Nanobody variants against the bacterial antidote protein HigA

The surface of HigA covered by this nanobody was built from two helical stretches and the loop at the N-terminus, with a patch of hydrophobic side chains bordered by glutamates. HigA is the antidote protein of a bacterial addiction module. Every structure and every effect on binding described here was predicted by computation, not measured.

Target sequence: MKKIPNVHPGEILYEEFLLPMNITAYRLAKETKLNPTRISEIIHGKRGISADTALRFSKFFGNSVEFWMGIQDEYEIREERERISSELKEIKNYKELINA

Starting nanobody: EVQLVESGGGLVQPGGSLTLSCAASGSTGIILISAWYRQAPGKKRELVAGIYIIGRAYYADSVKGRFTISRDNAKNSVYLQMNSLRAEDTAVYYCAVLVILSGNGEHWGQGTLVTVSS

Backbone model:
């Protein structure tokens, strides 16, 4: 079954915030006091959003820190769930172990 | 858990129009992407249109200019306006969402059939 493509936080930052607001990556870095290289890496999918970055974006854009952290968390969880699905099937819940 | 219910499918003549609706219910969280996919008999499921949380829409080339995706956040619903329908648009249409802050983000509806025929 085809899945919704996983969405890196950098894509949301660029496509849903920077482009519609006419804000350059350089201006974002300046206003959030982040290294322009870090912003570029996030936009290009090379770097995730840390809590520090999420707080800065939340302050600048006016949305919640949970929004940025949630996008990052969902991205990571979807990537890892696919990668380790077989191993996850082999891990037993603690209650299964103590009832055995 | 998120539950998605599609409606609005049916039989329509070529050149006609239909509006598909998808209502999300349950523990929806924050919906990052809502999308419509379709699958014709014997073919792969393909993207039709999607819409991001702040409103940017994207479309498959085959439907650009004929279909419009929209969203009503107050009703937790997404819509697909389909105009100038063609026989090749015949398919089962599926609503899908990507939810954040849930840990299991991708959810799909059961599908609604659209048939374009004389």
């Amino acid at each position: 079954m085809k899945k919704i493509p996983n969405v890196h936080p950098g894509e949301i930052l660029y496509e849903e915030f920077l482009l519609p607001m006419n804000i350059t990556a350089y201006r974002l870095a300046k206003e959030t006091k982040l290294n322009p290289t870090r912003i570029s890496e996030i936009i290009h999918g090379k770097r995730g959003i840390s809590a520090d970055t999420a707080l800065r974006f939340s302050k600048f854009f006016g949305n919640s820190v949970e929004f940025w952290m949630g996008i990052q968390d969902e991205y990571e969880i979807r990537e890892e769930r696919e990668r380790i699905s077989s191993e996850l099937k082999e891990i037993k819940n603690y209650k299964e172990l103590i009832n055995a | 858990e998120v539950q998605l219910v599609e409606s609005g499918g049916g039989l329509v003549q070529p050149g006609g129009s239909l509006t598909l609706s998808c209502a999300a219910s349950g523990s929806t969280g924050i919906i990052l992407i809502s999308a419509w996919y379709r699958q014709a008999p014997g073919k792969k499921r393909e993207l039709v249109a999607g819409i991001y949380i702040i409103g940017r829409a994207y479309y498959a080339d085959s439907v650009k200019g004929r279909f419009t995706i929209s969203r009503d956040n107050a009703k937790n619903s997404v819509y697909l306006q389909m105009n100038s329908l063609r026989a090749e648009d015949t398919a089962v249409y599926y609503c899908a969402v990507l939810v954040i802050l849930s840990g299991n983000g991708e959810h799909w509806g059961q599908g609604t059939l659209v048939t374009v025929s004389s």

Numbering is sequential along each chain and follows no antibody scheme. In the starting model, L32 and I33 of CDR1 lay on target V7, I12 and I71. CDR2 faced target E11, E15 and E16, while CDR3 spanned target G70 to R78 and met the N-terminal loop. Each candidate was made from, and compared with, the best design so far, called the template.

Y52→L in the binder produced looser predicted binding than the starting template. This CDR2 tyrosine had donated or accepted a hydrogen bond at target E11 while resting against I12 and E16. The leucine candidate could not be placed reliably, but leucine has neither the hydroxyl nor the broad ring, and either loss could have mattered.

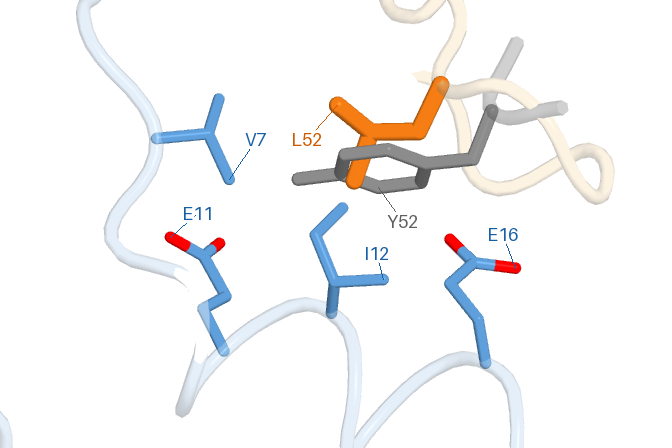
Binder Y52→L near target V7, E11, I12 and E16, with the old side chain gray, the new one orange and target residues blue. Dashes in these pictures mark polar contacts in a single prediction; the text counts only contacts that most of the models share.

I54→T and R56→L, checked together in silico, looked like a downgrade. In the template's CDR2, I54 had leaned on target E16 and bonded to it through the backbone, and R56 had formed a salt bridge with target E15. No dependable pose emerged, and the cost of removing the positive charge could not be separated from that of a smaller, more polar residue at 54.

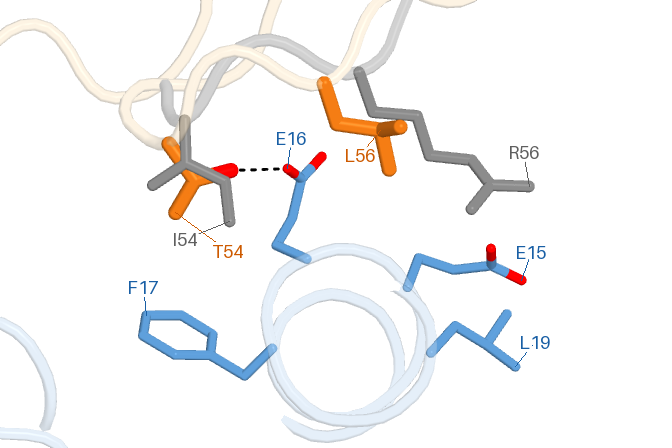
Binder I54→T and R56→L with target E15, E16, F17 and L19.

The L98→D candidate was predicted to lose affinity. L98, in CDR3, had lain against target E74 and R78, whose side chains offer nonpolar stems as well as charged tips. The aspartate's placement was uncertain, but a short carboxylate would probably be costly to bury here and repelled by target E74.

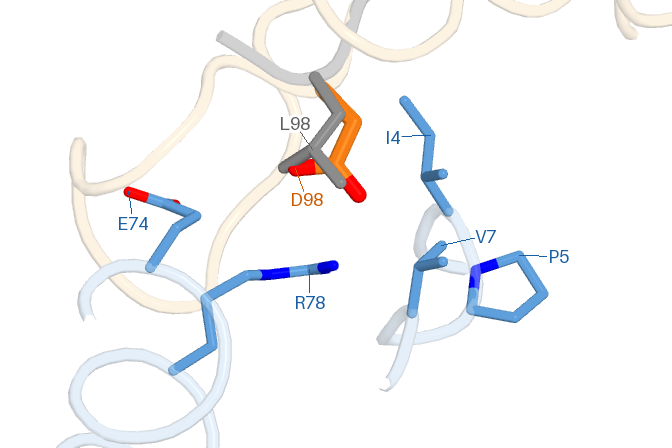
Binder L98→D, laid onto the earlier design's pose, with target I4, P5, V7, E74 and R78.

N104→S in CDR3 gave tighter modelled binding, and this candidate became the template. Both asparagine and serine only grazed target E74, so direct contact did not explain the gain. Elsewhere, binder I33 picked up target I4 and binder Y52 settled against target V7 and E11, while binder E106 lost its hydrogen bond to the backbone of target I4. A small adjustment of the loop may have reseated the nanobody.

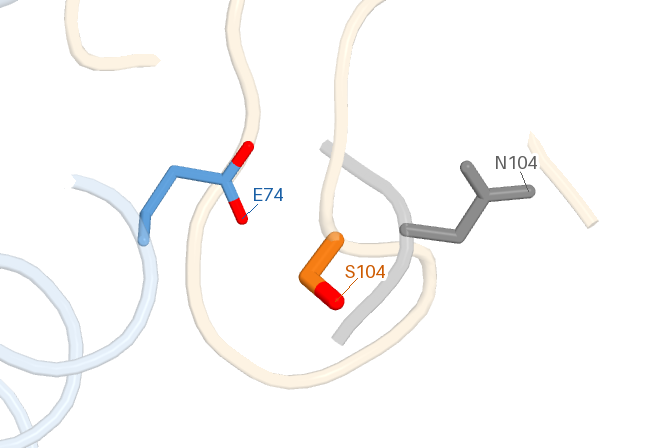
Binder N104→S near target E74, with the old binder laid onto the new pose.

In the calculations, L32→V with L101→Y looked like a severe downgrade. L32 of CDR1 had rested on target I12 and I71, and L101 of CDR3 lay against target E66 in this template. Valine may have been too short for the hydrophobic patch, or tyrosine too bulky beside the helix. With two mutations and no trustworthy pose, neither could be singled out.

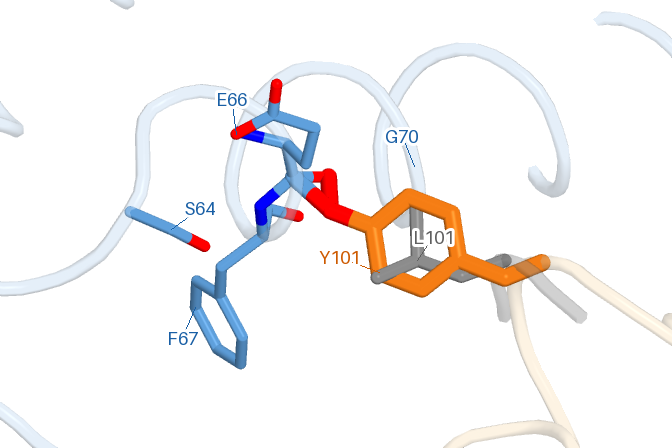
Binder L101→Y with target S64, E66, F67 and G70.

The V99→Y candidate was expected to keep roughly the template's affinity and was not carried forward. Either side chain at this CDR3 position merely brushed target E74, suggesting that the added ring had little to engage. Binder E106 regained its bond to target I4 and binder W108 met target K2, while binder Y52 lost its packing against target E11.

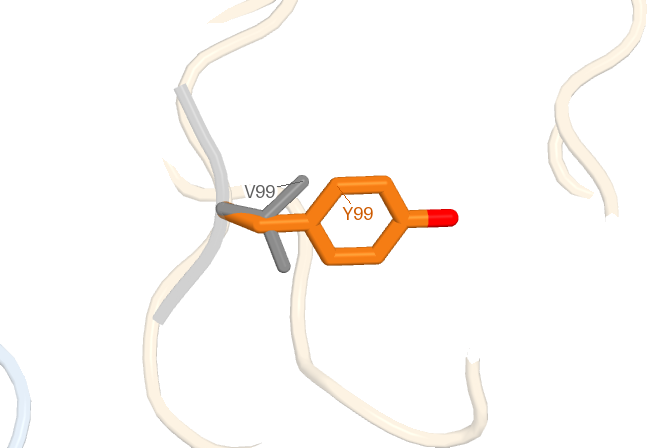
Binder V99→Y, with no target residue close enough to be drawn.

I100→L produced far looser predicted binding than the template. This CDR3 isoleucine had sat over target G70, I71 and E74, where the glycine leaves room for close approach to the helix. The candidate had no reliable pose. Since the two residues are isomers, the loss pointed to side-chain shape or loop conformation more than to hydrophobicity.

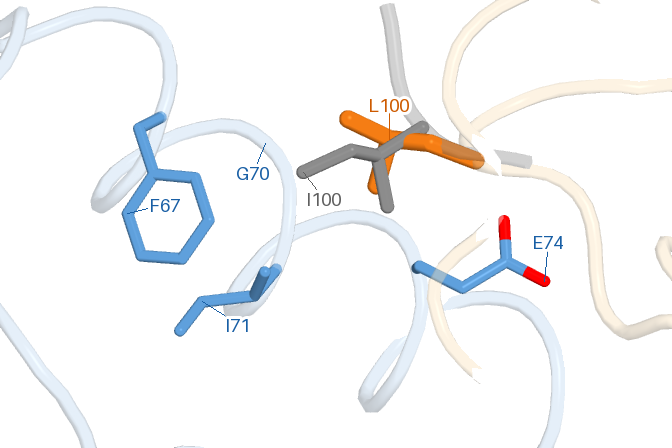
Binder I100→L with target F67, G70, I71 and E74.

I54→F combined with I100→L looked like a wash in silico, and the template stayed. This time L100 occupied the isoleucine's site on target G70, I71 and E74, so leucine could be accommodated. Binder F54 kept the contacts with target E16 and reached target F17 and F67, amid several shifts elsewhere in the interface. Set beside the previous candidate, this suggested that the phenylalanine offset the leucine's cost.

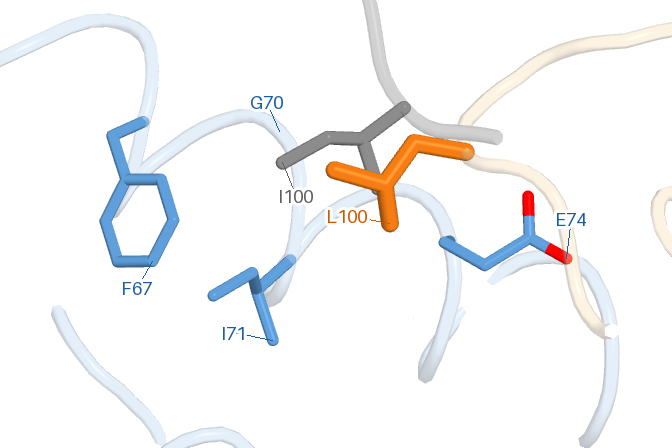
The I100→L mutation of the paired candidate, with target F67, G70, I71 and E74.

The candidate carrying I54→F alone gained predicted affinity and became the template. Its backbone still bonded to target E16, while the ring lay against both E16 and F17, plausibly because it could reach an aromatic neighbour that isoleucine could not. Binder L32 also gained target V7 as binder Y52 released it, and binder E106 recovered its bond to target I4. Isoleucine thus came out ahead of leucine at binder position 100 with or without F54.

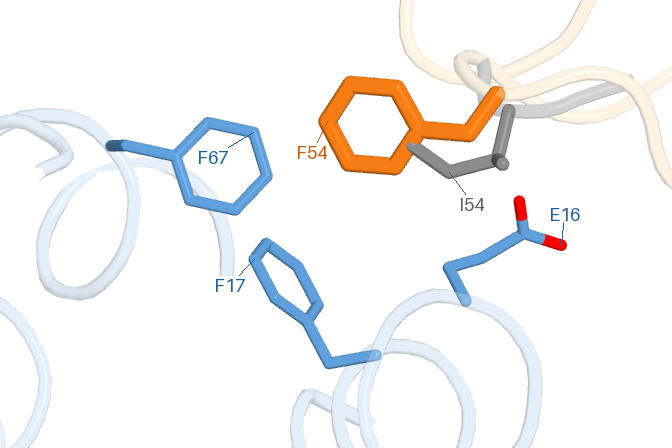
Binder I54→F with target E16, F17 and F67.

F54→Y gave computed binding equivalent to that of the template, which kept its phenylalanine. Tyrosine preserved the contacts with target E16 and F17 and added one with F67. The shared ring appeared to be the useful part, with the hydroxyl tolerated but bringing no clear benefit.

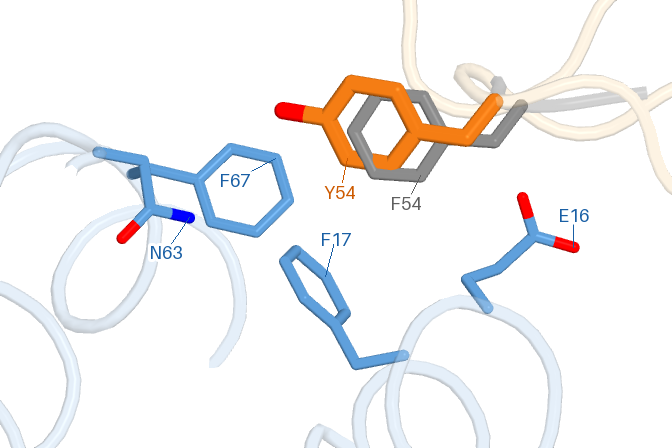
Binder F54→Y with target E16, F17, N63 and F67.

Modelled together, I33→L and Y52→G looked like a major downgrade. Binder I33 had covered target I4 and V7, and binder Y52 had spanned target E11, I12 and E16, with its hydrogen bond to E11. No convincing complex was obtained. Glycine removes that entire side chain and loosens the backbone, which would fit the earlier loss at 52, but the mutation at 33 may also have contributed.

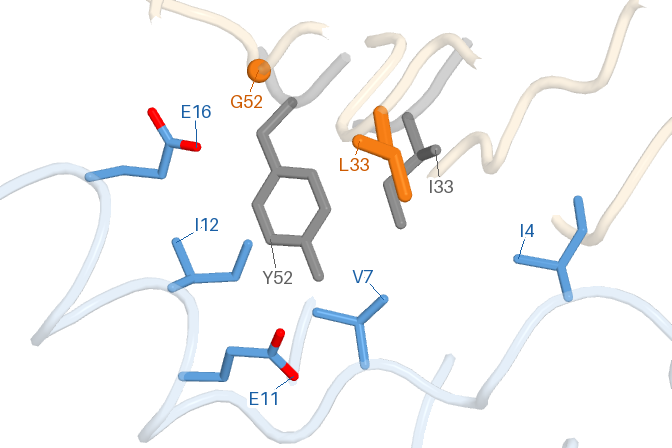
Binder I33→L and Y52→G with target I4, V7, E11, I12 and E16.

The I33→R candidate was predicted to lose a great deal of affinity. Where isoleucine had fitted against target I4 and V7, arginine only skimmed I4, P5 and V7, a nonpolar stretch that probably had little to offer a charged group. Binder Y37 also lost its hydrogen bond to the backbone of target K3, and binder L101 left target E66. New packing by binder I53, L98 and W108 did not compensate.

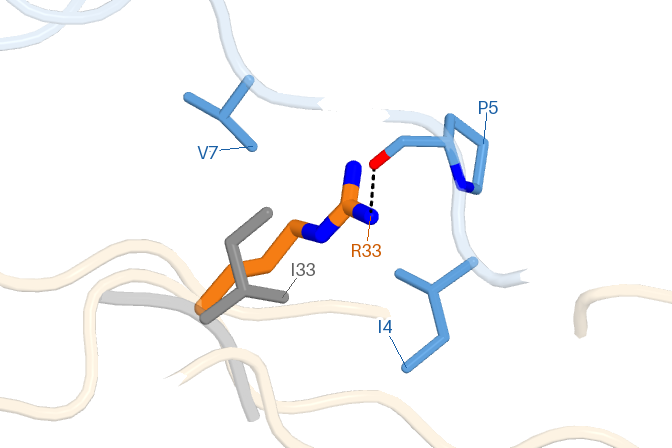
Binder I33→R with target I4, P5 and V7.

L32→H produced much looser modelled binding than the template. The leucine had nestled among target V7, I12 and I71, all aliphatic. The histidine candidate could not be positioned with confidence, but its polar ring would likely have given up water without finding hydrogen-bond partners among those side chains.

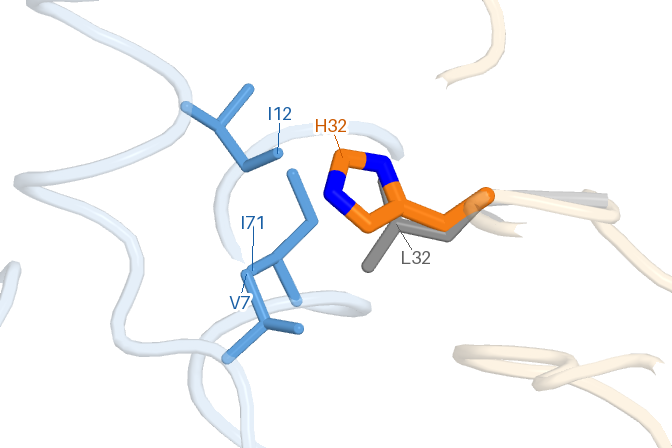
Binder L32→H, laid onto the earlier design's pose, with target V7, I12 and I71.

S34→A in CDR1 looked like an upgrade in silico and was carried into the template. Neither residue made a lasting contact with HigA, so the interface offered no explanation. Alanine may have supported the nanobody's own fold next to L32 and I33, though that remained conjecture.

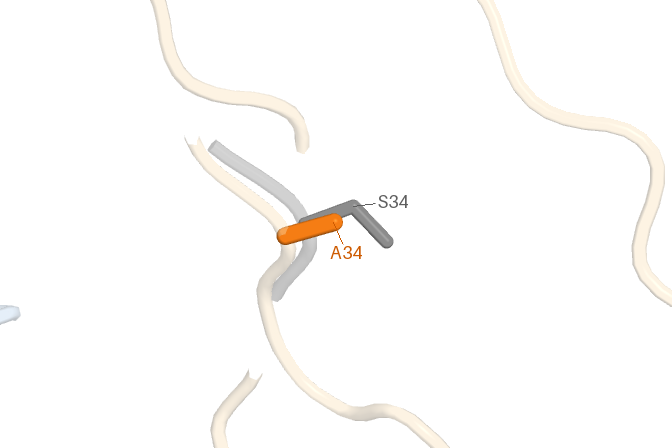
Binder S34→A, with no target residue near enough to be shown.

The L101→K candidate was computed to lose affinity. Lysine lay against target E66 just as leucine had, and no salt bridge appeared despite the opposite charges. The unchanged contact left the loss unexplained, although a flexible, strongly hydrated side chain may simply have been poorer at covering this surface.

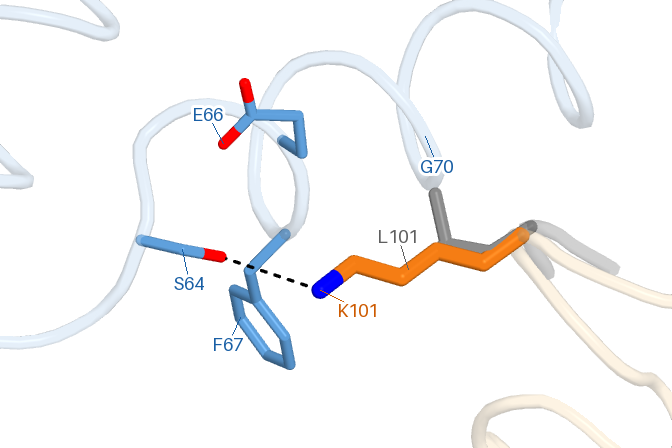
Binder L101→K with target S64, E66, F67 and G70.

F54→Y together with G55→R produced tighter predicted binding, and both entered the template. Binder Y54 retained the contacts with target E16 and F17. Whereas binder G55 had scarcely reached target E16, R55 hydrogen-bonded to the backbone of target E15, bonded through its own backbone to E16 and lay against target P20. Binder I53 and R56 also gained contacts with target E16. Because F54→Y had been neutral earlier, the arginine was the likelier source of the gain, though it was never tried alone.

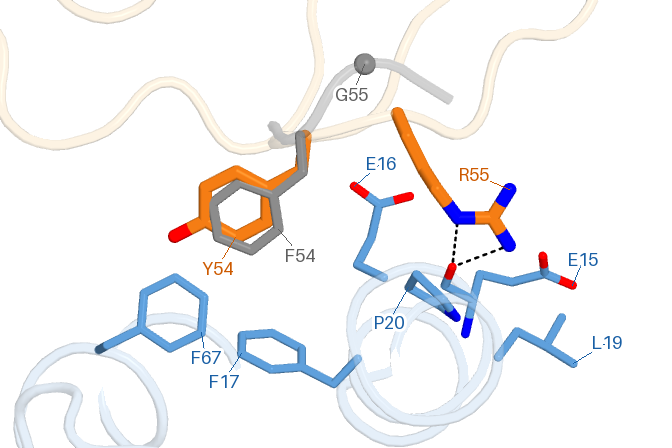
Binder F54→Y and G55→R with target E15, E16, F17, L19, P20 and F67.

V99→I looked like a wash when modelled, so valine stayed. Isoleucine made the same glancing contact with target E74 as valine and tyrosine, consistent with a position that contributed little to the interface.

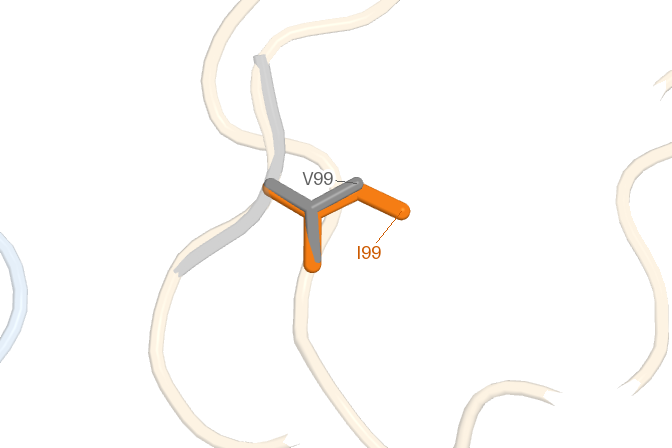
Binder V99→I, with no target residue within drawing distance.

The best design overall was the template carrying S34→A, I54→Y, G55→R and N104→S. It was predicted to bind far better than the starting nanobody, and its interface was modelled with confidence.

Final nanobody: EVQLVESGGGLVQPGGSLTLSCAASGSTGIILIAAWYRQAPGKKRELVAGIYIYRRAYYADSVKGRFTISRDNAKNSVYLQMNSLRAEDTAVYYCAVLVILSGSGEHWGQGTLVTVSS

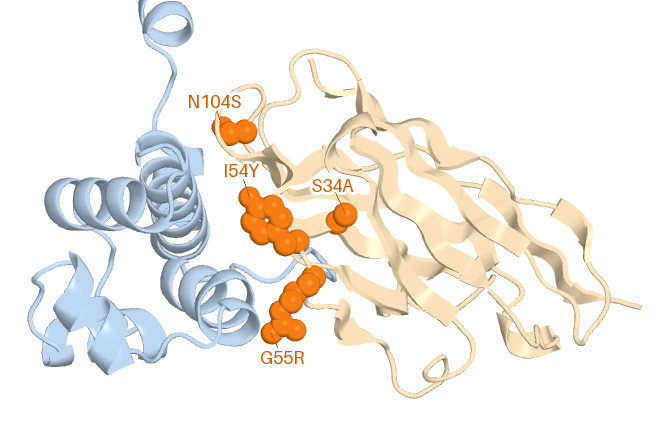
The whole final complex, with HigA pale blue, the nanobody pale orange and the side chains that differ from the start as orange spheres.

Taken together, the predictions favored a binder that covered the nonpolar surface of HigA with aliphatic side chains: binder L32 and I33 over target I4, V7, I12 and I71, and binder L98, I100 and L101 along the target helix from E66 to R78. Histidine at 32 and charged residues at 33, 98 or 101 were substitutions to avoid, even with an opposite charge nearby, and at 100 isoleucine was preferred to leucine. At the edge of this patch, binder Y37 and E106 held the backbone of the target's N-terminal loop and E106 paired with target R78, although neither binder position was varied.

Against the target's acidic E11, E15 and E16, the predictions favored aromatic and hydrogen-bonding residues in CDR2: tyrosine at 52, phenylalanine or tyrosine at 54 to reach target F17, and arginines at 55 and 56, with the evidence for both arginines coming from paired mutations. Binder position 99 accepted each residue tried, while alanine at 34 and serine at 104 improved predicted binding with little or no contact of their own.